User: What is the target, and where does the binder sit?

Reply: It is a peroxiredoxin from Bacteroidota, possibly a single domain of it. The site is mostly loops with a short helical stretch, and mixes hydrophobic and charged side chains.

User: The target sequence is: MGGKAPNFTLNNVLGNPVSLRDIKQKYLLIDFWASWCRPCRRENKNLVNVYKKYKNKGFSIVSISLDEYSKKEDWIKAIKSDGLAWTQLSDLKGMESPVALLYRVAKLPQNFLVDADGIIIAKDLYETDLEKYLEKILYPQK

The starting binder is this nanobody, numbered sequentially rather than by an antibody scheme: QVQLVESGGGLVQAEGSLRLSCLVSGDTFSYSALGWYRQAPGKQREFVARIYPDGGTTYADSVRGRFTISKDNSKKTLYLQMGSLQPEDTAVYYCRLFGSGNYWGQGTQVTVSS

This is the structural model for those sequences.
Amino acid sequence: MGGKAPNFTLNNVLGNPVSLRDIKQKYLLIDFWASWCRPCRRENKNLVNVYKKYKNKGFSIVSISLDEYSKKEDWIKAIKSDGLAWTQLSDLKGMESPVALLYRVAKLPQNFLVDADGIIIAKDLYETDLEKYLEKILYPQK
Amino acid sequence: QVQLVESGGGLVQAEGSLRLSCLVSGDTFSYSALGWYRQAPGKQREFVARIYPDGGTTYADSVRGRFTISKDNSKKTLYLQMGSLQPEDTAVYYCRLFGSGNYWGQGTQVTVSS
């Protein structure tokens, strides 16, 4: 914690490359999930609500799927079914994904909150903890 | 805490069959991706087969058609039925659980004699 988030370039659902360093936000949540991961699917509901509330306040989400290539259609269906309207990326390499290894992802879901300087300022913010933390950092002294 | 214990390894003649089992402790078995990997002497650990929470399966090309992965949620046990075994299938076989965590068993030796 407190270290620079490692850069990556991954394809979105259309096959176009997106690099972490090119995403400019005051705060960015990097979210690791998979379409087959039931706790991830439950947290997606919370992320939709948090995204709607804060997307115009300097906050966004980048989700990285650990679905393997044979699960590509499930990944796309899950994005649609869960209403995930933010950047969705994957290398389709599953649990052996180099980006997951780089971030030392040990479970799903797992996330990292990154500030505008690219510093990881929090990890593993789920359910009400995510909104509480965002309120604290977006509206200090309220 | 999740623990994985493999069993069912041993010495078998070429073209023979063997069934591996992996008993998993803890409550996340049915919600996790479960898999078998193997490591032959002097080689890197490699993927063998995987089964997902919905029952879908994926196999390495080298074992497709010869090996069958399955699970029993009530017994929290993962299986690998290995048929038409060849000397190149000789390896330590590991089970893996990935989901709420990333856990590996200690492995079971499979040796296929010619």

Reply: All structures and binding effects here are model predictions, so experiments might show something different. Each variant is built on the best design so far, the incumbent, and compared with it.

User: Do Thr58Ser and Gly99Leu weaken or strengthen the binder's grip?

Reply: They weaken the predicted grip, and the start remains the incumbent. In the binder, Thr58 of CDR2 hydrogen-bonds to target Glu68, and Gly99 of CDR3 pairs backbones with target Leu108. The variant has no reliable placement, so neither change can be singled out.

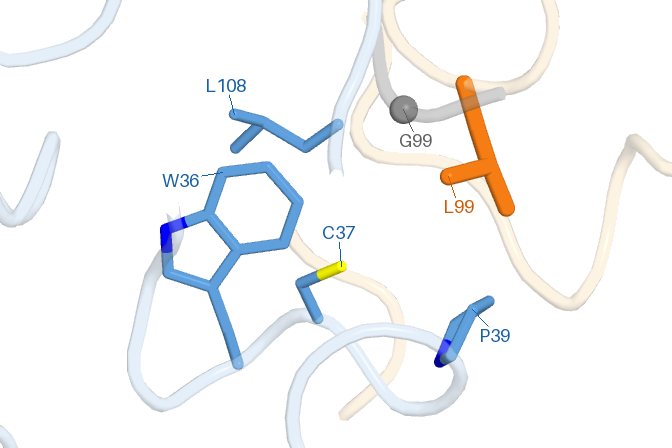
Gly99Leu is shown with the old residue gray, the new one orange, and target Trp36, Cys37, Pro39 and Leu108 blue. The close-ups each come from a single predicted structure, whose polar contacts are dashed; the discussion ignores those that don't recur across predictions.

User: Do Ala33Leu and Thr58Ser give the target a stronger partner?

Reply: Yes, a stronger predicted partner, which becomes the incumbent. Leu33 in CDR1 rests against target Trp36 and Met95 as alanine does, plausibly filling the space better, while Ser58 keeps the bond to Glu68. Binder Arg50 loses contact with Met95, and binder Asp54 loses both a salt bridge to target Lys71 and an unfavorable approach to target Asp74. The two changes share the credit.

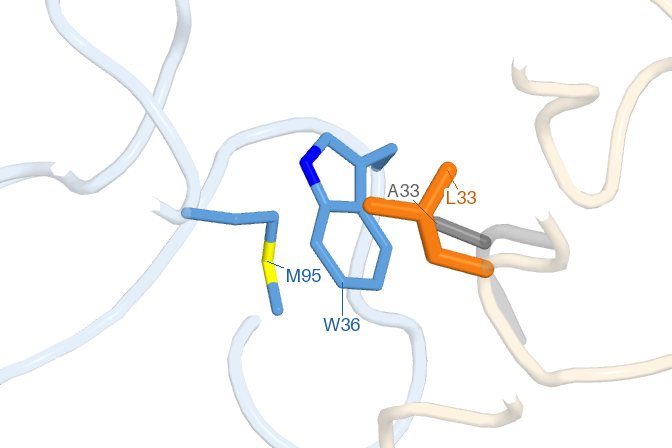
Ala33Leu is shown with target Trp36 and Met95.

User: How do Tyr31Phe and Phe98Leu alter recognition of the target?

Reply: Predicted recognition worsens sharply, with no dependable binding mode. Tyr31 in CDR1 touches and hydrogen-bonds to target Arg38, while Phe98 in CDR3 lies against target Met95 and Ala106 through Leu108. Losing either the hydroxyl or the broad aromatic ring could be responsible.

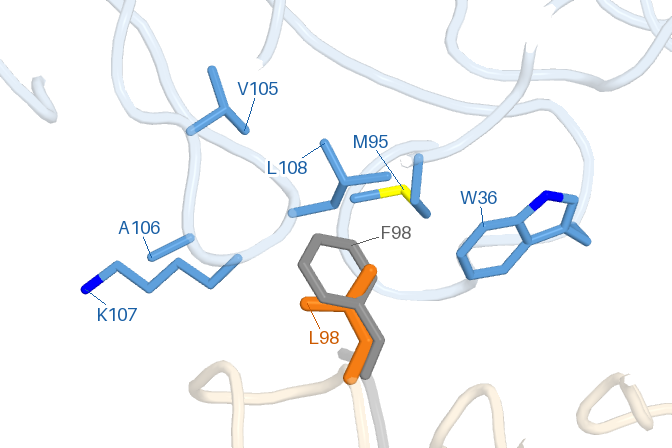
Phe98Leu is shown with target Trp36, Met95 and Val105 through Leu108.

User: Does Tyr52Asp weaken or strengthen the grip?

Reply: It greatly weakens the predicted grip, leaving the binder's position uncertain. Tyr52 in CDR2 leans on target Trp36 and Lys71 and hydrogen-bonds to Glu68. Aspartate probably gives up that packing while bringing negative charge near Glu68.

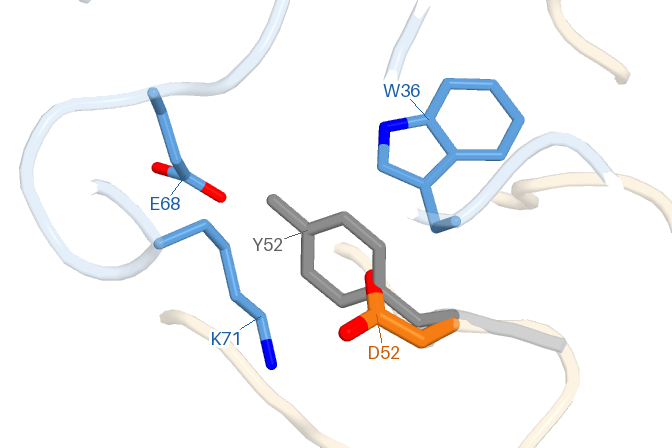
Tyr52Asp is overlaid on the incumbent's pose, beside target Trp36, Glu68 and Lys71.

User: Do Tyr52Glu and Gly99Ser make a stronger partner?

Reply: No, a far weaker one is predicted, with no trustworthy placement. Glutamate is longer than aspartate but likewise acidic and ringless, so it may fail to replace Tyr52 for similar reasons. The effect of serine at the backbone pairing with Leu108 cannot be separated out.

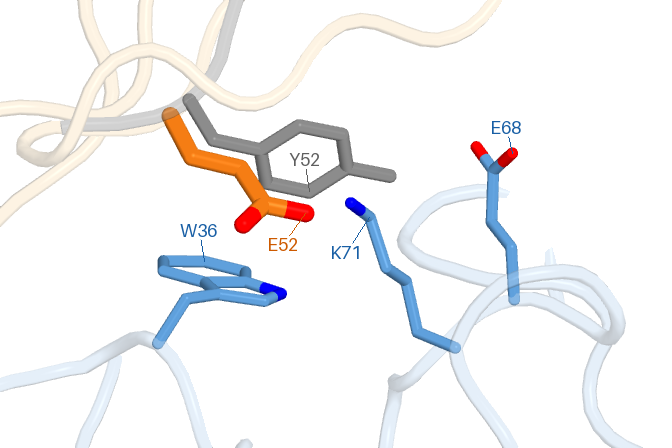
Tyr52Glu is shown with target Trp36, Glu68 and Lys71.

User: How do Arg50Asn and Gly99Ile alter recognition?

Reply: Modelled recognition worsens greatly, and no clear arrangement emerges. Arg50 in CDR2 forms a salt bridge with target Glu96, which neutral asparagine cannot make. Isoleucine also puts a branched side chain next to the backbone bond with Leu108, so either change may matter.

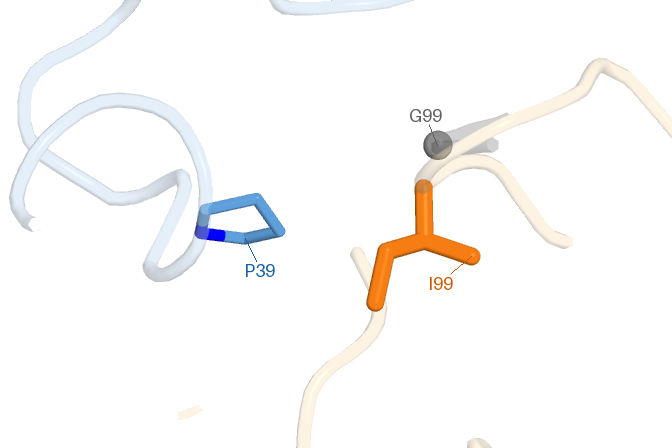
Gly99Ile is shown with target Pro39.

User: Do Leu33Ser and Arg50Tyr weaken or strengthen the grip?

Reply: They weaken the computed grip substantially, and the complex is poorly defined. Small, polar serine seems a poor match for Trp36 and Met95, and tyrosine lacks the charge that pairs Arg50 with Glu96.

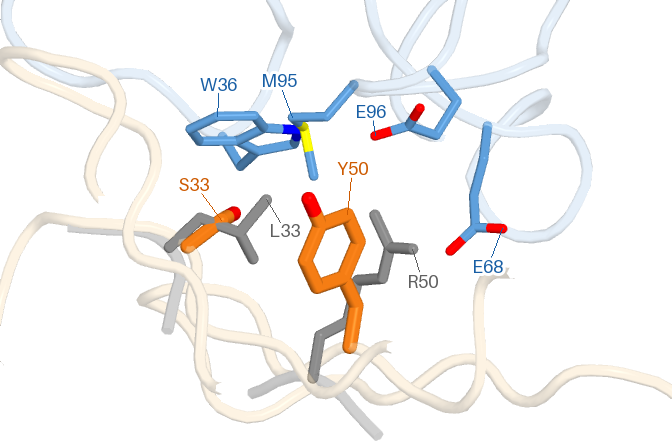
Leu33Ser and Arg50Tyr are shown with target Trp36, Glu68, Met95 and Glu96.

User: Does Ser58Val make a stronger partner than the incumbent?

Reply: No, a much weaker predicted partner, without a credible fit. Serine and the original threonine both hydrogen-bond to Glu68. Valine has roughly threonine's shape but no hydroxyl, which suggests that this polar group matters.

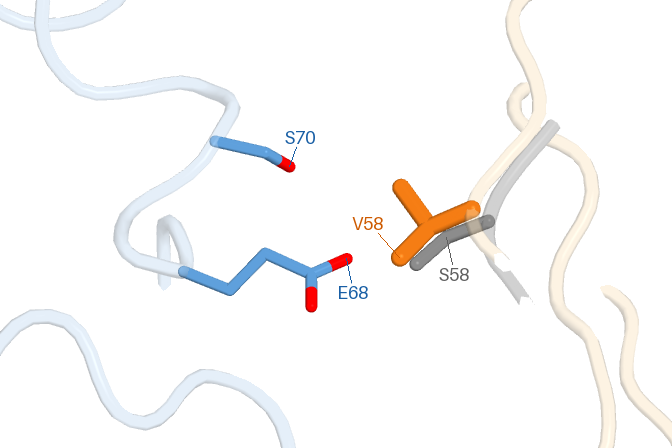
Ser58Val is shown with target Glu68 and Ser70.

User: How do Ser100Val and Gly101Met alter recognition?

Reply: Predicted recognition worsens sharply, with no settled orientation. In CDR3, Ser100 only brushes target Lys107, and Gly101 grazes Ala106 and Lys107. Such light contacts do not explain the loss, though larger side chains might disturb the loop's shape.

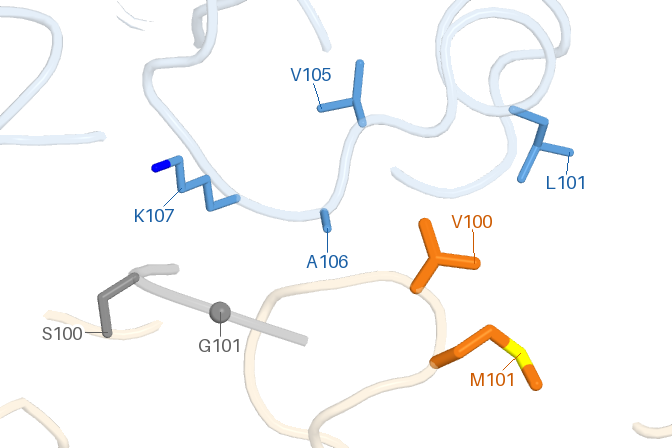
Ser100Val and Gly101Met are overlaid on the incumbent's pose, near target Leu101 and Val105 through Lys107.

User: Do Phe98Met and Ser100Arg weaken or strengthen the grip?

Reply: They greatly weaken the expected grip, and the placement is unreliable. Flexible methionine may not reproduce the ring's fit against Met95 and Ala106 through Leu108, and arginine adds positive charge near target Lys107. Their effects remain entangled.

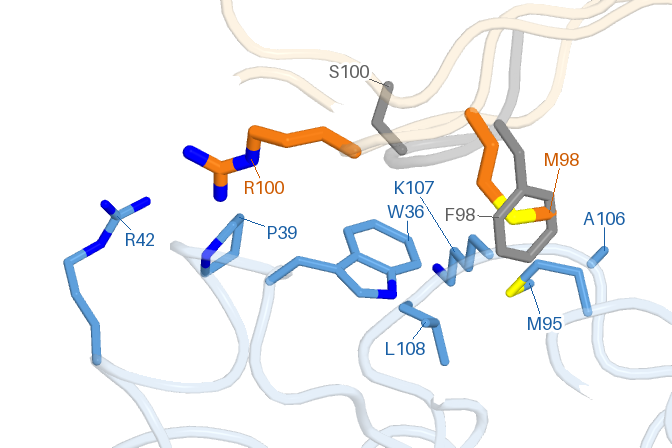
Phe98Met and Ser100Arg are shown with target Trp36, Pro39, Arg42, Met95 and Ala106 through Leu108.

User: Does Arg50Leu make a stronger partner?

Reply: No, a far weaker one is predicted, with no convincing binding mode. Leucine cannot form the salt bridge to Glu96. This change stands alone and agrees with the asparagine and tyrosine variants, suggesting that this acidic patch needs a positive partner.

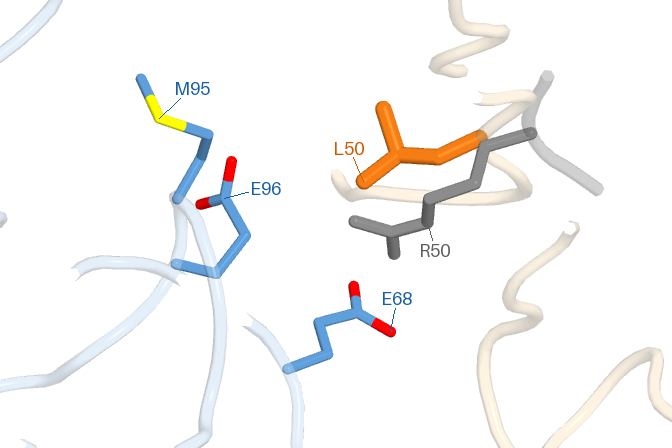
Arg50Leu is shown with target Glu68, Met95 and Glu96.

User: How does Gly99Leu alone alter recognition?

Reply: Predicted recognition improves greatly, and this becomes the incumbent. Leu99 keeps the backbone bond to Leu108 and adds hydrophobic contact with target Trp36 and Pro39, where glycine offers no side chain. The earlier, poorer variant with Ser58 and Leu99 differs only in having Ala33, so the benefit appears to depend on Leu33, which also touches Trp36.

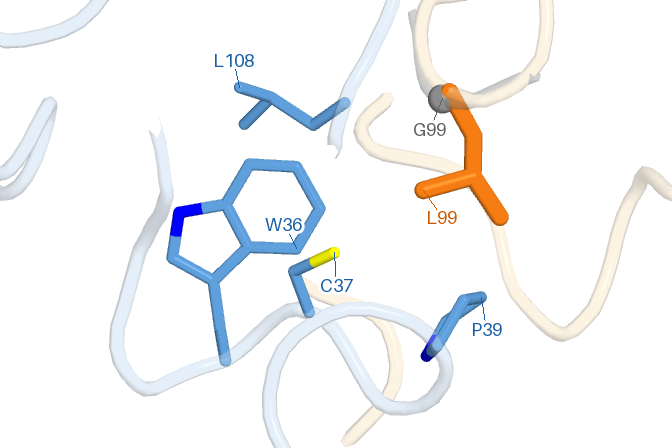
Gly99Leu is shown with target Trp36, Cys37, Pro39 and Leu108.

User: Does Gly101Phe weaken or strengthen the grip?

Reply: It weakens the modelled grip severely, leaving no well-defined complex. Gly101 only skims Ala106 and Lys107, so there is little contact to lose. The ring may not fit, or the loop may need glycine's backbone freedom.

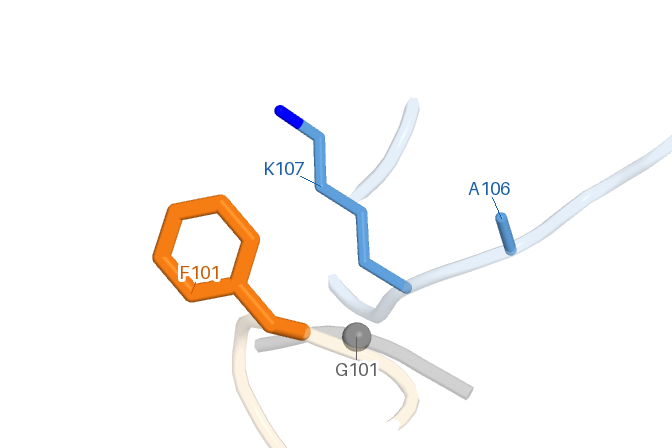
Gly101Phe is shown with target Ala106 and Lys107.

User: Do Pro53Asp and Gly101Ala make a stronger partner?

Reply: No, a much weaker predicted partner. Position 53 in CDR2 trades packing against Trp36 for a salt bridge to Arg38, while Ala101 still only grazes Ala106 and Lys107. Elsewhere in the binder, Phe47 gains contact with Glu96, Asp54 with Lys71, and Phe98 with Trp36. However, Leu99 comes off Trp36, and Asn102 loses its backbone bond to Ala106. These losses seem to outweigh the gains, and either change could cause them.

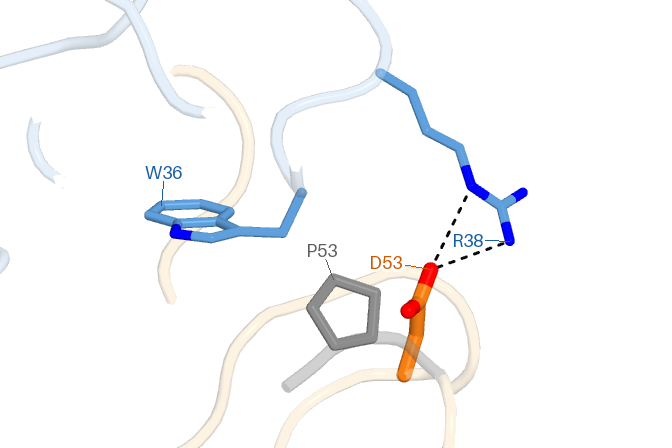
Pro53Asp is shown with target Trp36 and Arg38.

User: How do Leu33Ala and Leu99Ser alter recognition?

Reply: Computed recognition worsens greatly, and the binder finds no dependable position. Both leucines touch Trp36, with Leu33 also reaching Met95 and Leu99 reaching Pro39. Shrinking both probably strips away much of the hydrophobic contact.

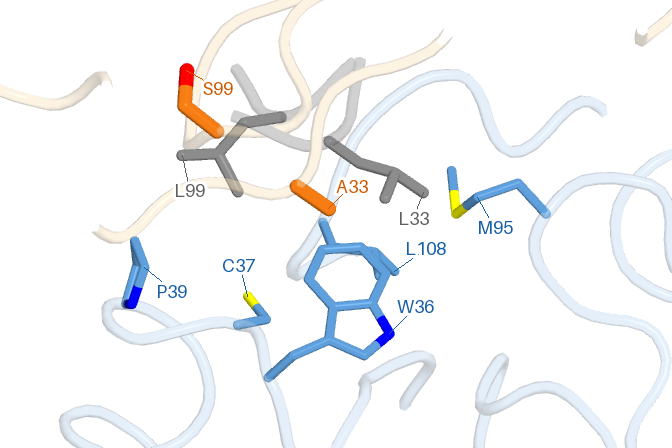
Leu33Ala and Leu99Ser are shown with target Trp36, Cys37, Pro39, Met95 and Leu108.

User: Do Tyr31Asp and Asn102Asp weaken or strengthen the grip?

Reply: They strengthen the predicted grip, giving a new incumbent. Asp31 replaces packing against Arg38 with a salt bridge, and Asp102 in CDR3 keeps the backbone bond to Ala106. Framework Tyr37 loses some packing against Glu96. The new charge pair is a plausible explanation, but neither change is tested alone.

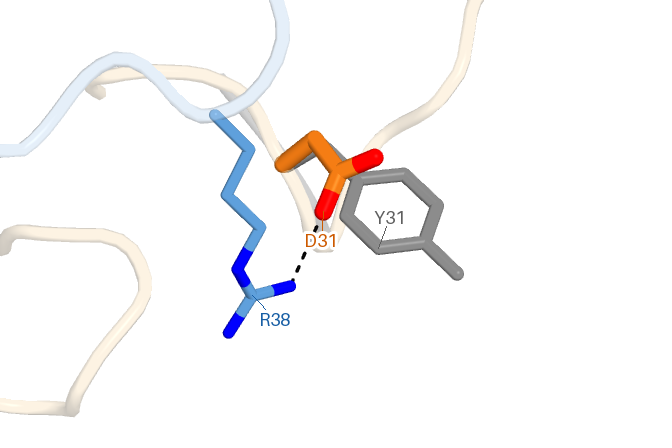
Tyr31Asp is shown with target Arg38.

User: Do Leu33Tyr and Pro53Phe make a stronger partner?

Reply: No, a far weaker one is predicted, with no secure placement. Leu33 and Pro53 both already rest on Trp36, and Leu33 also on Met95. Two aromatic rings may overcrowd that surface, and removing proline may reshape CDR2.

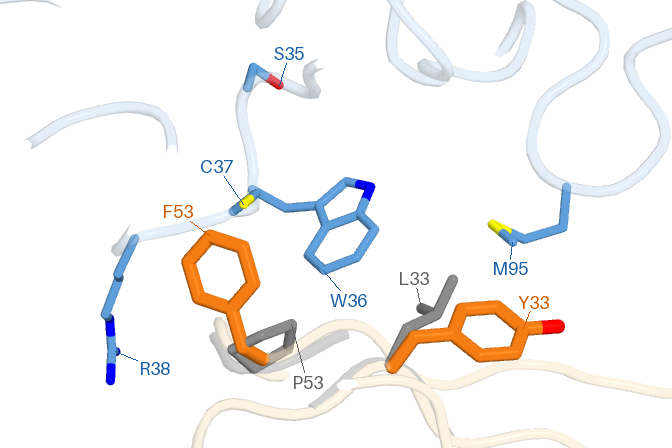
Leu33Tyr and Pro53Phe are overlaid on the incumbent's pose, beside target Ser35 through Arg38 and Met95.

User: Which design is best overall?

Reply: The one carrying Tyr31Asp, Ala33Leu, Thr58Ser, Gly99Leu and Asn102Asp. It is predicted to bind far better than the start, with a confidently modelled interface.

Its sequence is: QVQLVESGGGLVQAEGSLRLSCLVSGDTFSDSLLGWYRQAPGKQREFVARIYPDGGTSYADSVRGRFTISKDNSKKTLYLQMGSLQPEDTAVYYCRLFLSGDYWGQGTQVTVSS

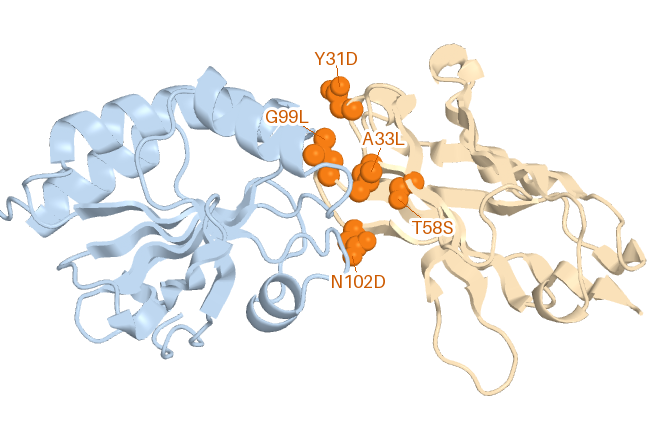
The final complex shows the target in pale blue, the binder in pale orange, and the changed side chains as orange spheres.

User: What does this target want from a binder?

Reply: The predictions favor a close hydrophobic fit around target Trp36, Pro39 and Met95, supplied by binder Leu33 and Leu99 together, alongside Tyr52, Pro53 and Phe98. Around that core, they favor Arg50 facing Glu68 and Glu96, hydroxyls at binder positions 52 and 58 for Glu68, and probably an acid at 31 for Arg38. Binder Tyr37 hydrogen-bonds to Glu96, while positions 99 and 102 pair backbones with Leu108 and Ala106.

They disfavor neutral replacements for Arg50, acids at 52, valine at 58 and bulk at 101. Replacing Phe98 or Pro53, enlarging Ser100, or moving away from leucine at 33 also looks risky, though that evidence comes from paired changes.